# Shaping a minibinder against a Microbacterium DNA methylase

Our starting design is a helical minibinder of 90 residues, sitting mainly with its fourth helix against loops and strands of a DNA modification methylase from Microbacterium. Every effect we discuss comes from assessing the interface in computer-predicted structures, with nothing measured.

The target sequence: MLAAGALGTAVLLGASGCALISTQATTIQYSPSDGITVSAESGPVQIRNVLIVANEDGSAGNLLGAFVNSTDDNHTVSMEFGEPGSGISETVRVPANTVISLGVDGEEPILLEGIEMLPGSDVPASFQSGDGETILTDVPVLDGEQDYLAPFVPES

The starting binder: SNYKKLIDEYMKKGGDFEKLKEFIFDFAEKHGVPEMKEYMENNPDMSRLRMLQKMKYFIKRLMEKHKDDPNFEEKFEKEMKEFMRKMMAR

Predicted structure:
Amino acid sequence: MLAAGALGTAVLLGASGCALISTQATTIQYSPSDGITVSAESGPVQIRNVLIVANEDGSAGNLLGAFVNSTDDNHTVSMEFGEPGSGISETVRVPANTVISLGVDGEEPILLEGIEMLPGSDVPASFQSGDGETILTDVPVLDGEQDYLAPFVPES
Amino acid sequence: SNYKKLIDEYMKKGGDFEKLKEFIFDFAEKHGVPEMKEYMENNPDMSRLRMLQKMKYFIKRLMEKHKDDPNFEEKFEKEMKEFMRKMMAR
């Protein structure tokens, strides 16, 4: 298991070499285990590597994650962050046979405000798409001290 | 012991997770939680970065909570061990 973390670090050390990535013609991966994966029971959209990069006081955070729709139907992922009934609701539309990777390849992360997101904590959240179950899980909150996360720290 | 001084050095430099990791492993070995190193190195569900960030922010809060306490080292040791065991029990 620790070997997987070392592999993710090696990919990050190559980030300054975008030309290196283009010359290898391989899938680009950032830190593969920093986020969480949501149970497949949440629906037809696979939800992976979910995390929040927050400012130091926890007043704002940027949601990152990958939403994979391998089906022939368009789907929308419904999410809520924070305490039930008083949290933030967000959606991600994922067209048929499409991957949406927040914070990668020009996809903007989703800005979250109005809940406490202190770095080092977890934010309770729910995820659901299609006919899936509403899955409750905790989303990790990180600061931007790692170089690959620093661009995602919200301004305020 | 110089816990406060040592911790302040690691925390003031910010983001030096290798030095923070070394402190955590040395602390765990010295204070009867030797399994913490293996847990952090082999946890399939939580990356080392996530664990180190949780530890960093717990230590920050613990330092602030006990900043003026003459029994700082005793309380720090007790609460750190408790936190480590709680983290491993998840």

Along that helix, binder Leu49 and Arg50 rest on target Asp34, Gln53 on target Leu142, and Tyr57 on target Pro119 and Gly120. Binder Lys54 forms a salt bridge with target Asp122, and binder Lys56 with target Asp143 and Glu145.

All mutations are in the binder. Each trial builds on the best design so far, which we call the reference, and is compared with it.

## Trial 1

We begin with phenylalanine 17 to methionine, arginine 50 to glutamine and glutamine 53 to asparagine. Predicted binding is much stronger, and this becomes the reference.

Arg50 only packs against target Asp34 and Pro140, whereas Gln50 hydrogen-bonds to the Asp34 backbone while still touching Pro140. The shorter Asn53 keeps target Leu142 and the backbone bond to target Asp143, giving up the bond to its side chain. Position 17 lets go of target Gln146. The binder also shifts, bringing its Tyr39 to target Asp122 and parting its Lys56 from target Glu145. We cannot divide the credit from this trial alone.

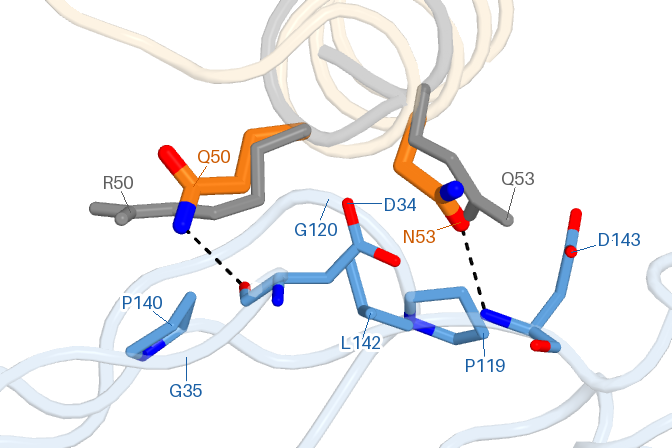
Arginine 50 to glutamine and glutamine 53 to asparagine near target Asp34, Pro140, Leu142 and Asp143, with old side chains gray, new ones orange and target residues blue. Here and below, any dashes link polar atoms that lie close in one sampled model; a bond that most other predictions lack is treated as absent in the text.

## Trial 2

Next is valine 33 to phenylalanine. The design is more likely to bind, by the model, so Phe33 joins the reference. Neither side chain at this loop position touches the target consistently, and the contacts leave the gain unexplained.

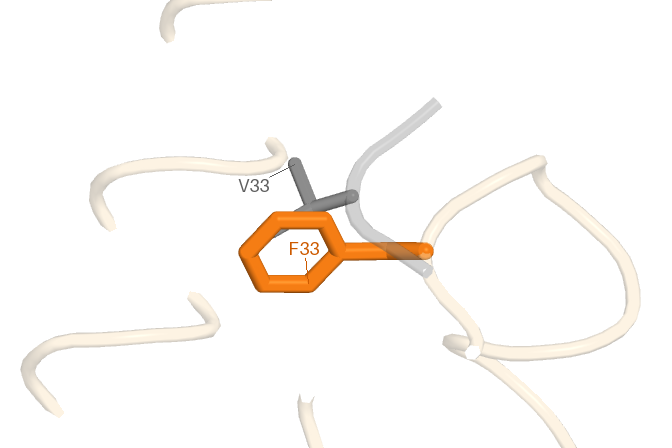
Valine 33 to phenylalanine, with no target residue close enough to draw.

## Trial 3

Now we combine lysine 12 to asparagine, glutamine 50 to tyrosine and tyrosine 57 to threonine. Predicted binding is far weaker, and the reference stands.

The model finds no reliable placement, so we reason from the old contacts. Asn12 lacks the charge for Lys12's salt bridge to target Glu145. Tyr50 may be too bulky beside target Asp34, and Thr57 too small to cover target Leu118, Gly120 and Ser121.

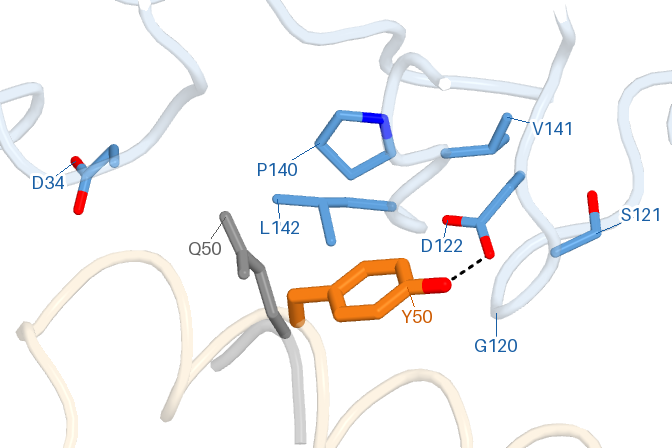
Glutamine 50 to tyrosine, with target Asp34, Pro140 and Leu142.

## Trial 4

With methionine 17 to lysine, leucine 49 to asparagine and glutamine 50 to histidine, the design is much less likely to bind, by the model. We keep none of them.

Lys17 reaches target Glu145, and His50 preserves the backbone bond to target Asp34. Asn49 also bonds to Asp34, but loses leucine's hydrophobic contact with target Leu142. The binder shifts, and its Lys56 replaces Lys12 in the salt bridge to Glu145. Perhaps the new polar contacts cannot repay the lost packing.

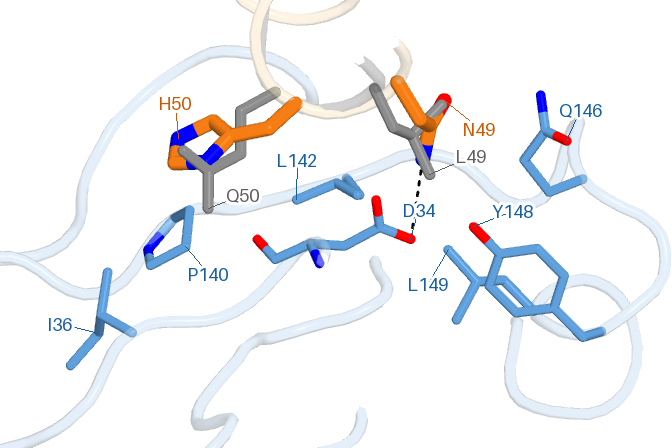
Leucine 49 to asparagine and glutamine 50 to histidine, with target Asp34, Pro140, Leu142 and Gln146.

## Trial 5

Here glutamine 50 to arginine restores the starting residue. Predicted binding weakens sharply, so Gln50 stays.

Arginine still packs against target Asp34 and Pro140, but the backbone hydrogen bond disappears, and binder Lys56 again displaces Lys12 at target Glu145. A positive charge sounds attractive beside an aspartate, yet no salt bridge forms there. This single mutation isolates position 50, and suggests that glutamine's length and amide suit the site better.

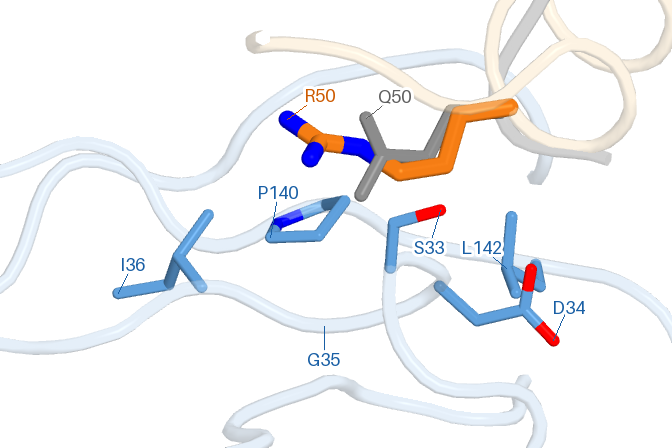
Glutamine 50 to arginine, with target Asp34, Gly35 and Pro140.

## Trial 6

Lysine 19 to glutamate leaves predicted binding about the same, and we retain Lys19. Neither residue has a lasting target contact, which probably explains why reversing this charge on the second helix matters so little.

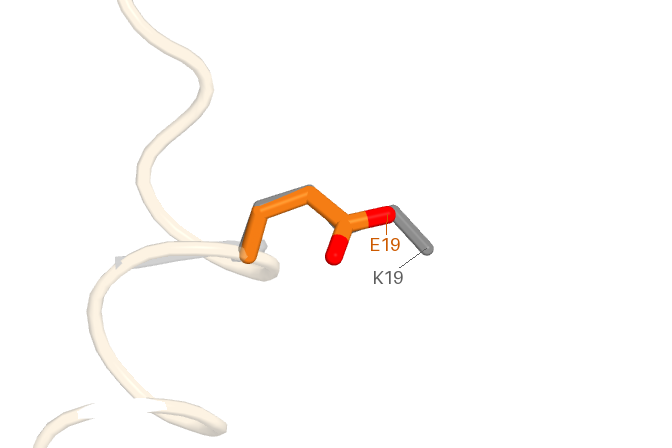
Lysine 19 to glutamate, with the old binder laid onto the new pose and no target residue near enough to draw.

## Trial 7

Take lysine 4 to arginine, tyrosine 57 to valine and lysine 60 to isoleucine. Together they weaken predicted binding, and the reference is unchanged.

Lys4 only grazes target Glu56, while Arg4 forms a salt bridge with it. However, Val57 touches only Gly120 of the target patch that tyrosine covers, and Ile60 loses lysine's contact with target Leu118. The lost coverage plausibly outweighs the new bridge.

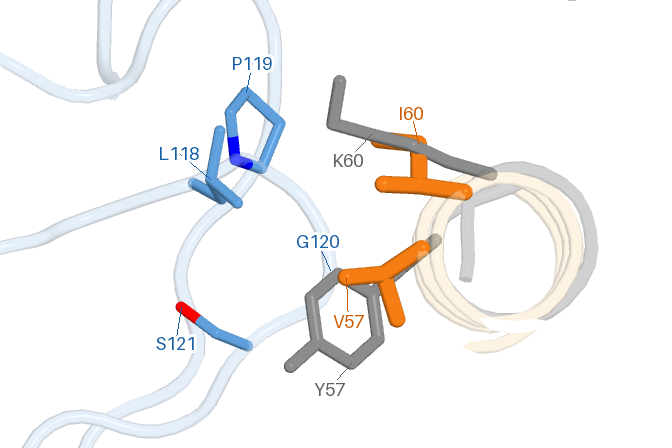
Tyrosine 57 to valine and lysine 60 to isoleucine, with target Leu118 through Ser121.

## Trial 8

The mutations are aspartate 8 to glutamate, lysine 54 to proline and tyrosine 57 to threonine. By the model, this design is far less likely to bind, and we set it aside.

No dependable pose emerges. In the reference, Lys54 bonds to the backbone of target Gly120 and pairs with target Asp122. Proline can do neither, and may distort the helix. Thr57 also removes the aromatic ring, while Glu8 retains a negative charge at a position near target Glu145.

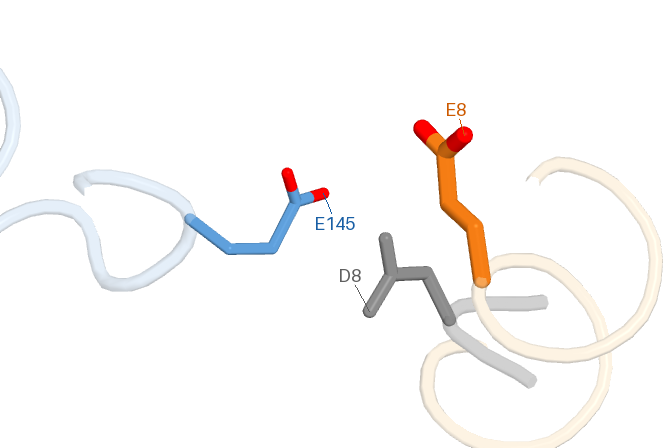
Aspartate 8 to glutamate beside target Glu145, with the variant laid onto the earlier design's pose.

## Trial 9

We try methionine 40 to phenylalanine, glutamine 50 to arginine and asparagine 53 to glutamine. Predicted binding falls steeply, so none is carried forward.

Position 40 makes no regular target contact either way. Gln53 and binder Tyr57 regain hydrogen bonds to target Asp143, but Arg50 again lacks the backbone bond to target Asp34. Since Arg50 alone causes a large drop, we cannot assume the other mutations do harm.

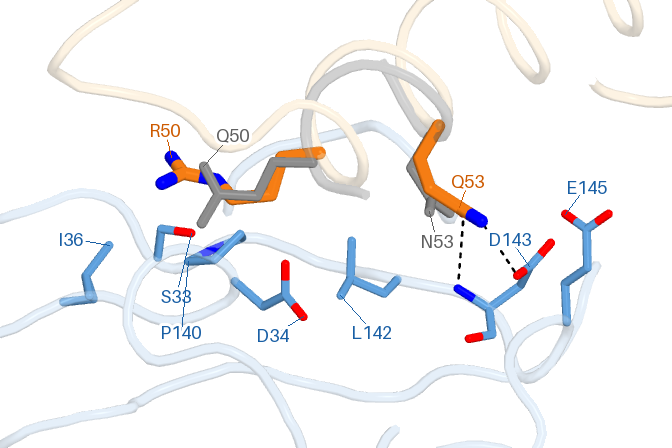
Glutamine 50 to arginine and asparagine 53 to glutamine, with target Asp34, Pro140, Leu142 and Asp143.

## Trial 10

Histidine 31 to glutamate, tyrosine 57 to histidine and glutamate 73 to aspartate make the design less likely to bind, by the model. The reference holds.

Positions 31 and 73 do not engage the target, and His57 touches the same target residues as tyrosine: Leu118, Gly120 and Ser121. Its smaller, more polar ring might pack less well, but the contacts do not settle the cause.

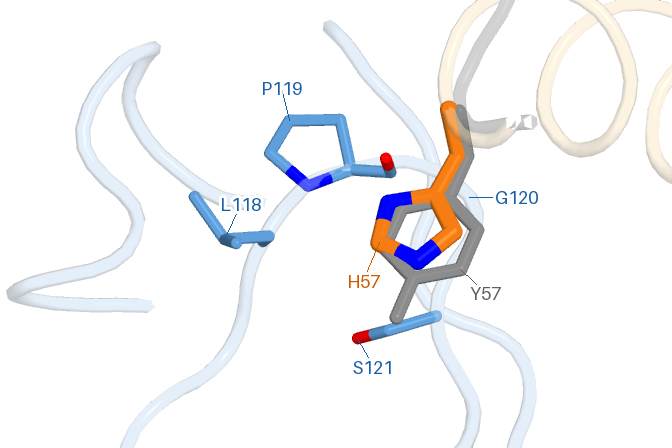
Tyrosine 57 to histidine, with target Leu118 through Ser121.

## Trial 11

For lysine 56 to phenylalanine, predicted binding is much weaker, and Lys56 remains.

The lysine forms a salt bridge with target Asp143, whereas phenylalanine finds no stable contact. Binder Asp8 and Lys12 also lose touch with target Glu145. This acidic loop appears to need a charged partner, for which a hydrophobic ring is a poor substitute.

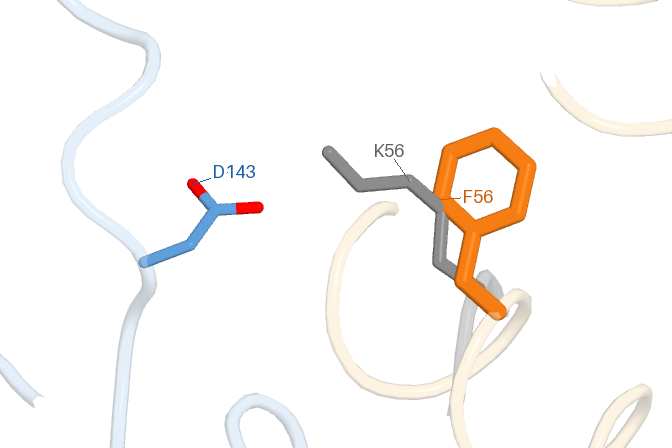
Lysine 56 to phenylalanine, with target Asp143.

## Trial 12

Changing lysine 4 to histidine makes no real difference to predicted binding, so we keep the lysine. It only brushes target Glu56, and histidine makes no persistent contact, suggesting there is little here to lose.

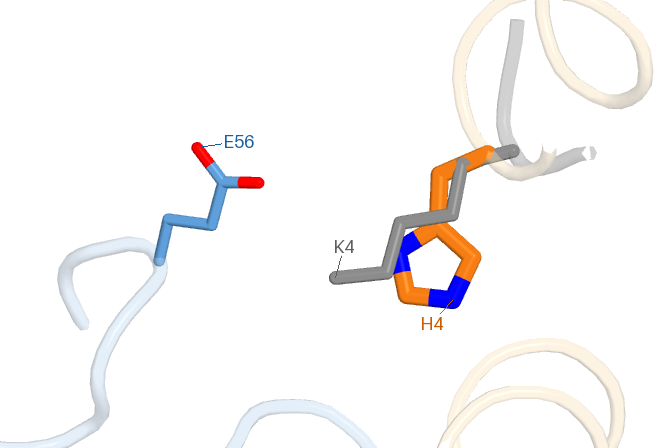
Lysine 4 to histidine, with target Glu56.

## Trial 13

Consider tyrosine 39 to leucine, asparagine 53 to glutamate and lysine 56 to arginine. The variant is much less likely to bind, by the model, and is dropped.

Its placement is uncertain, so we can only infer why. Leu39 lacks the hydroxyl for tyrosine's bond to target Asp122. Glu53 would put an acid where asparagine donates a hydrogen bond to the backbone of target Asp143. Arg56 preserves the charge that pairs with Asp143, though in a different shape.

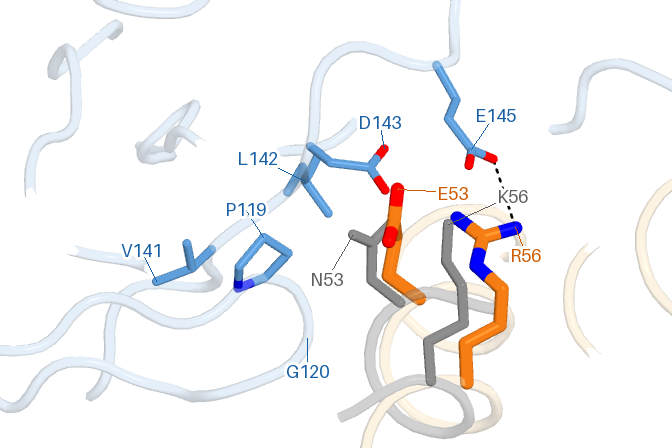
Asparagine 53 to glutamate and lysine 56 to arginine, with target Leu142, Asp143 and Glu145.

## Trial 14

This time we have lysine 4 to tyrosine, glutamine 50 to asparagine and asparagine 53 to aspartate. Predicted binding is far weaker, leaving the reference in place.

The model cannot seat this variant with confidence. Asn50 may be too short to reach the backbone of target Asp34, and Asp53 replaces a hydrogen-bond donor with a negative charge beside target Asp143. Tyr4 changes a marginal contact and seems a less likely cause.

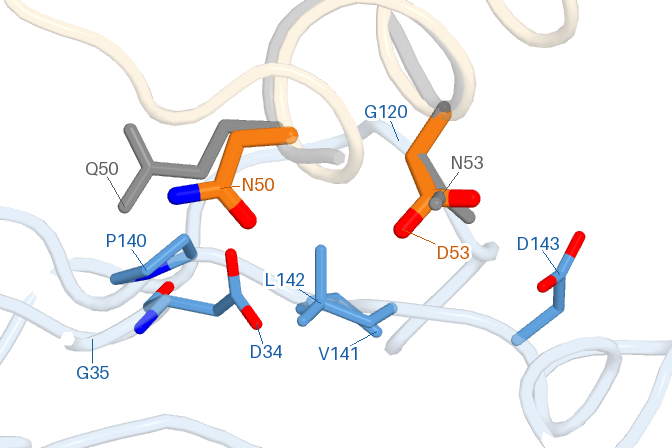
Glutamine 50 to asparagine and asparagine 53 to aspartate near target Asp34 and Asp143, with the variant laid onto the earlier design's pose.

## Trial 15

We turn to methionine 17 to phenylalanine, aspartate 45 to glutamate and methionine 88 to isoleucine. Predicted binding is stronger, and all three enter the reference.

None of these positions holds a target contact before or after, so the contacts offer no explanation. The return of Phe17 does suggest that Met17 is not essential to the gain in trial 1.

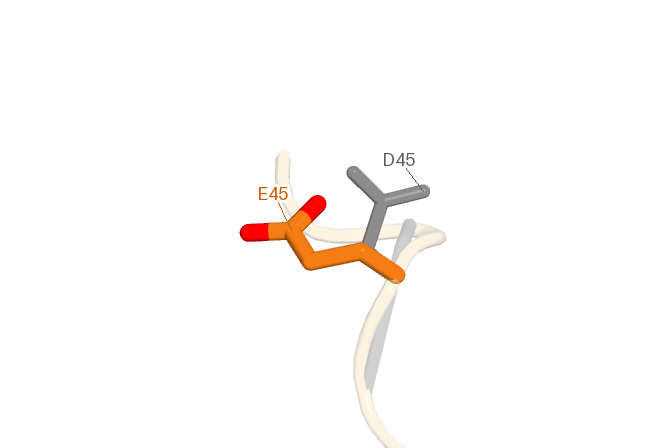
Aspartate 45 to glutamate, with no target residue close enough to draw.

## Trial 16

Lysine 4 to threonine, leucine 49 to glutamate and glutamine 50 to aspartate give a design far less likely to bind, by the model. We do not adopt it.

There is no trustworthy pose to inspect. Thr4 alters only a glancing contact, but Glu49 and Asp50 would crowd negative charge around target Asp34. They probably also sacrifice leucine's packing on target Leu142 and glutamine's backbone bond.

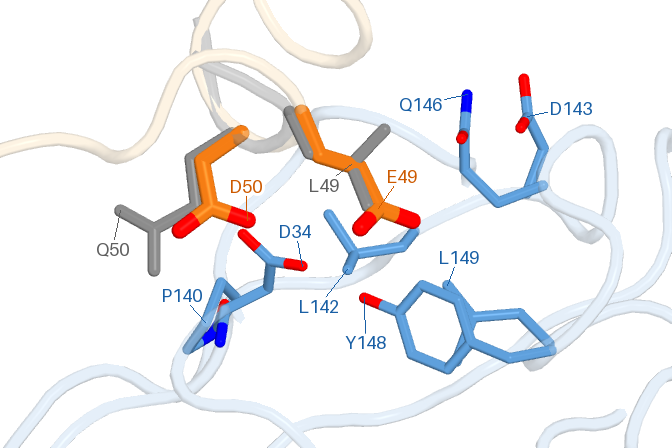
Leucine 49 to glutamate and glutamine 50 to aspartate near target Asp34, Pro140 and Leu142, with the variant laid onto the earlier design's pose.

## What this target wants

The best design comes from trial 15 and differs from the start by Phe33, Glu45, Gln50, Asn53 and Ile88. Its interface is confidently modelled, and its predicted binding is much stronger than the starting design's.

Its sequence: SNYKKLIDEYMKKGGDFEKLKEFIFDFAEKHGFPEMKEYMENNPEMSRLQMLNKMKYFIKRLMEKHKDDPNFEEKFEKEMKEFMRKMIAR

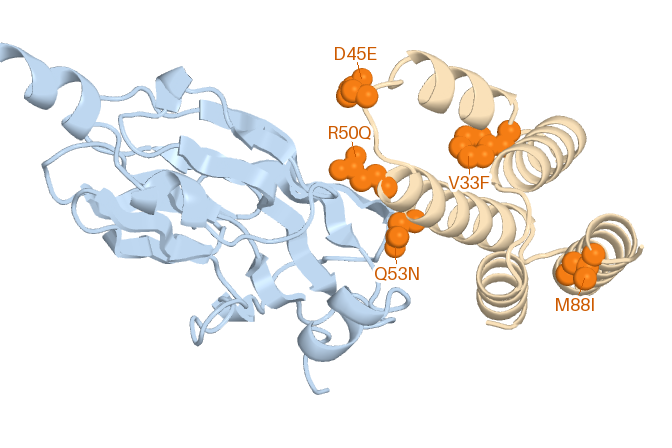
The whole final complex, with the target pale blue, the binder pale orange and side chains that differ from the start as orange spheres.

The predictions favor an interface carried by the binder's fourth helix. The clearest evidence, from single mutations, supports Gln50 bonding to the backbone of target Asp34 and positively charged Lys56 pairing with target Asp143.

Combined mutations point more tentatively to hydrophobic Leu49 and the neutral amide of Asn53 against target Leu142, and to the broad ring of Tyr57 across target Leu118, Gly120 and Ser121. Binder Lys54 and Lys12 supply positive partners for target Asp122 and Glu145.

The predictions argue against arginine at binder position 50 and phenylalanine at 56. Less directly, they discourage acids at 49, 50 or 53, proline at 54 and smaller side chains at 57. For this acidic surface, they favor neutral hydrogen-bond donors and close packing at the center, with lysines placed where they can reach the target's acids.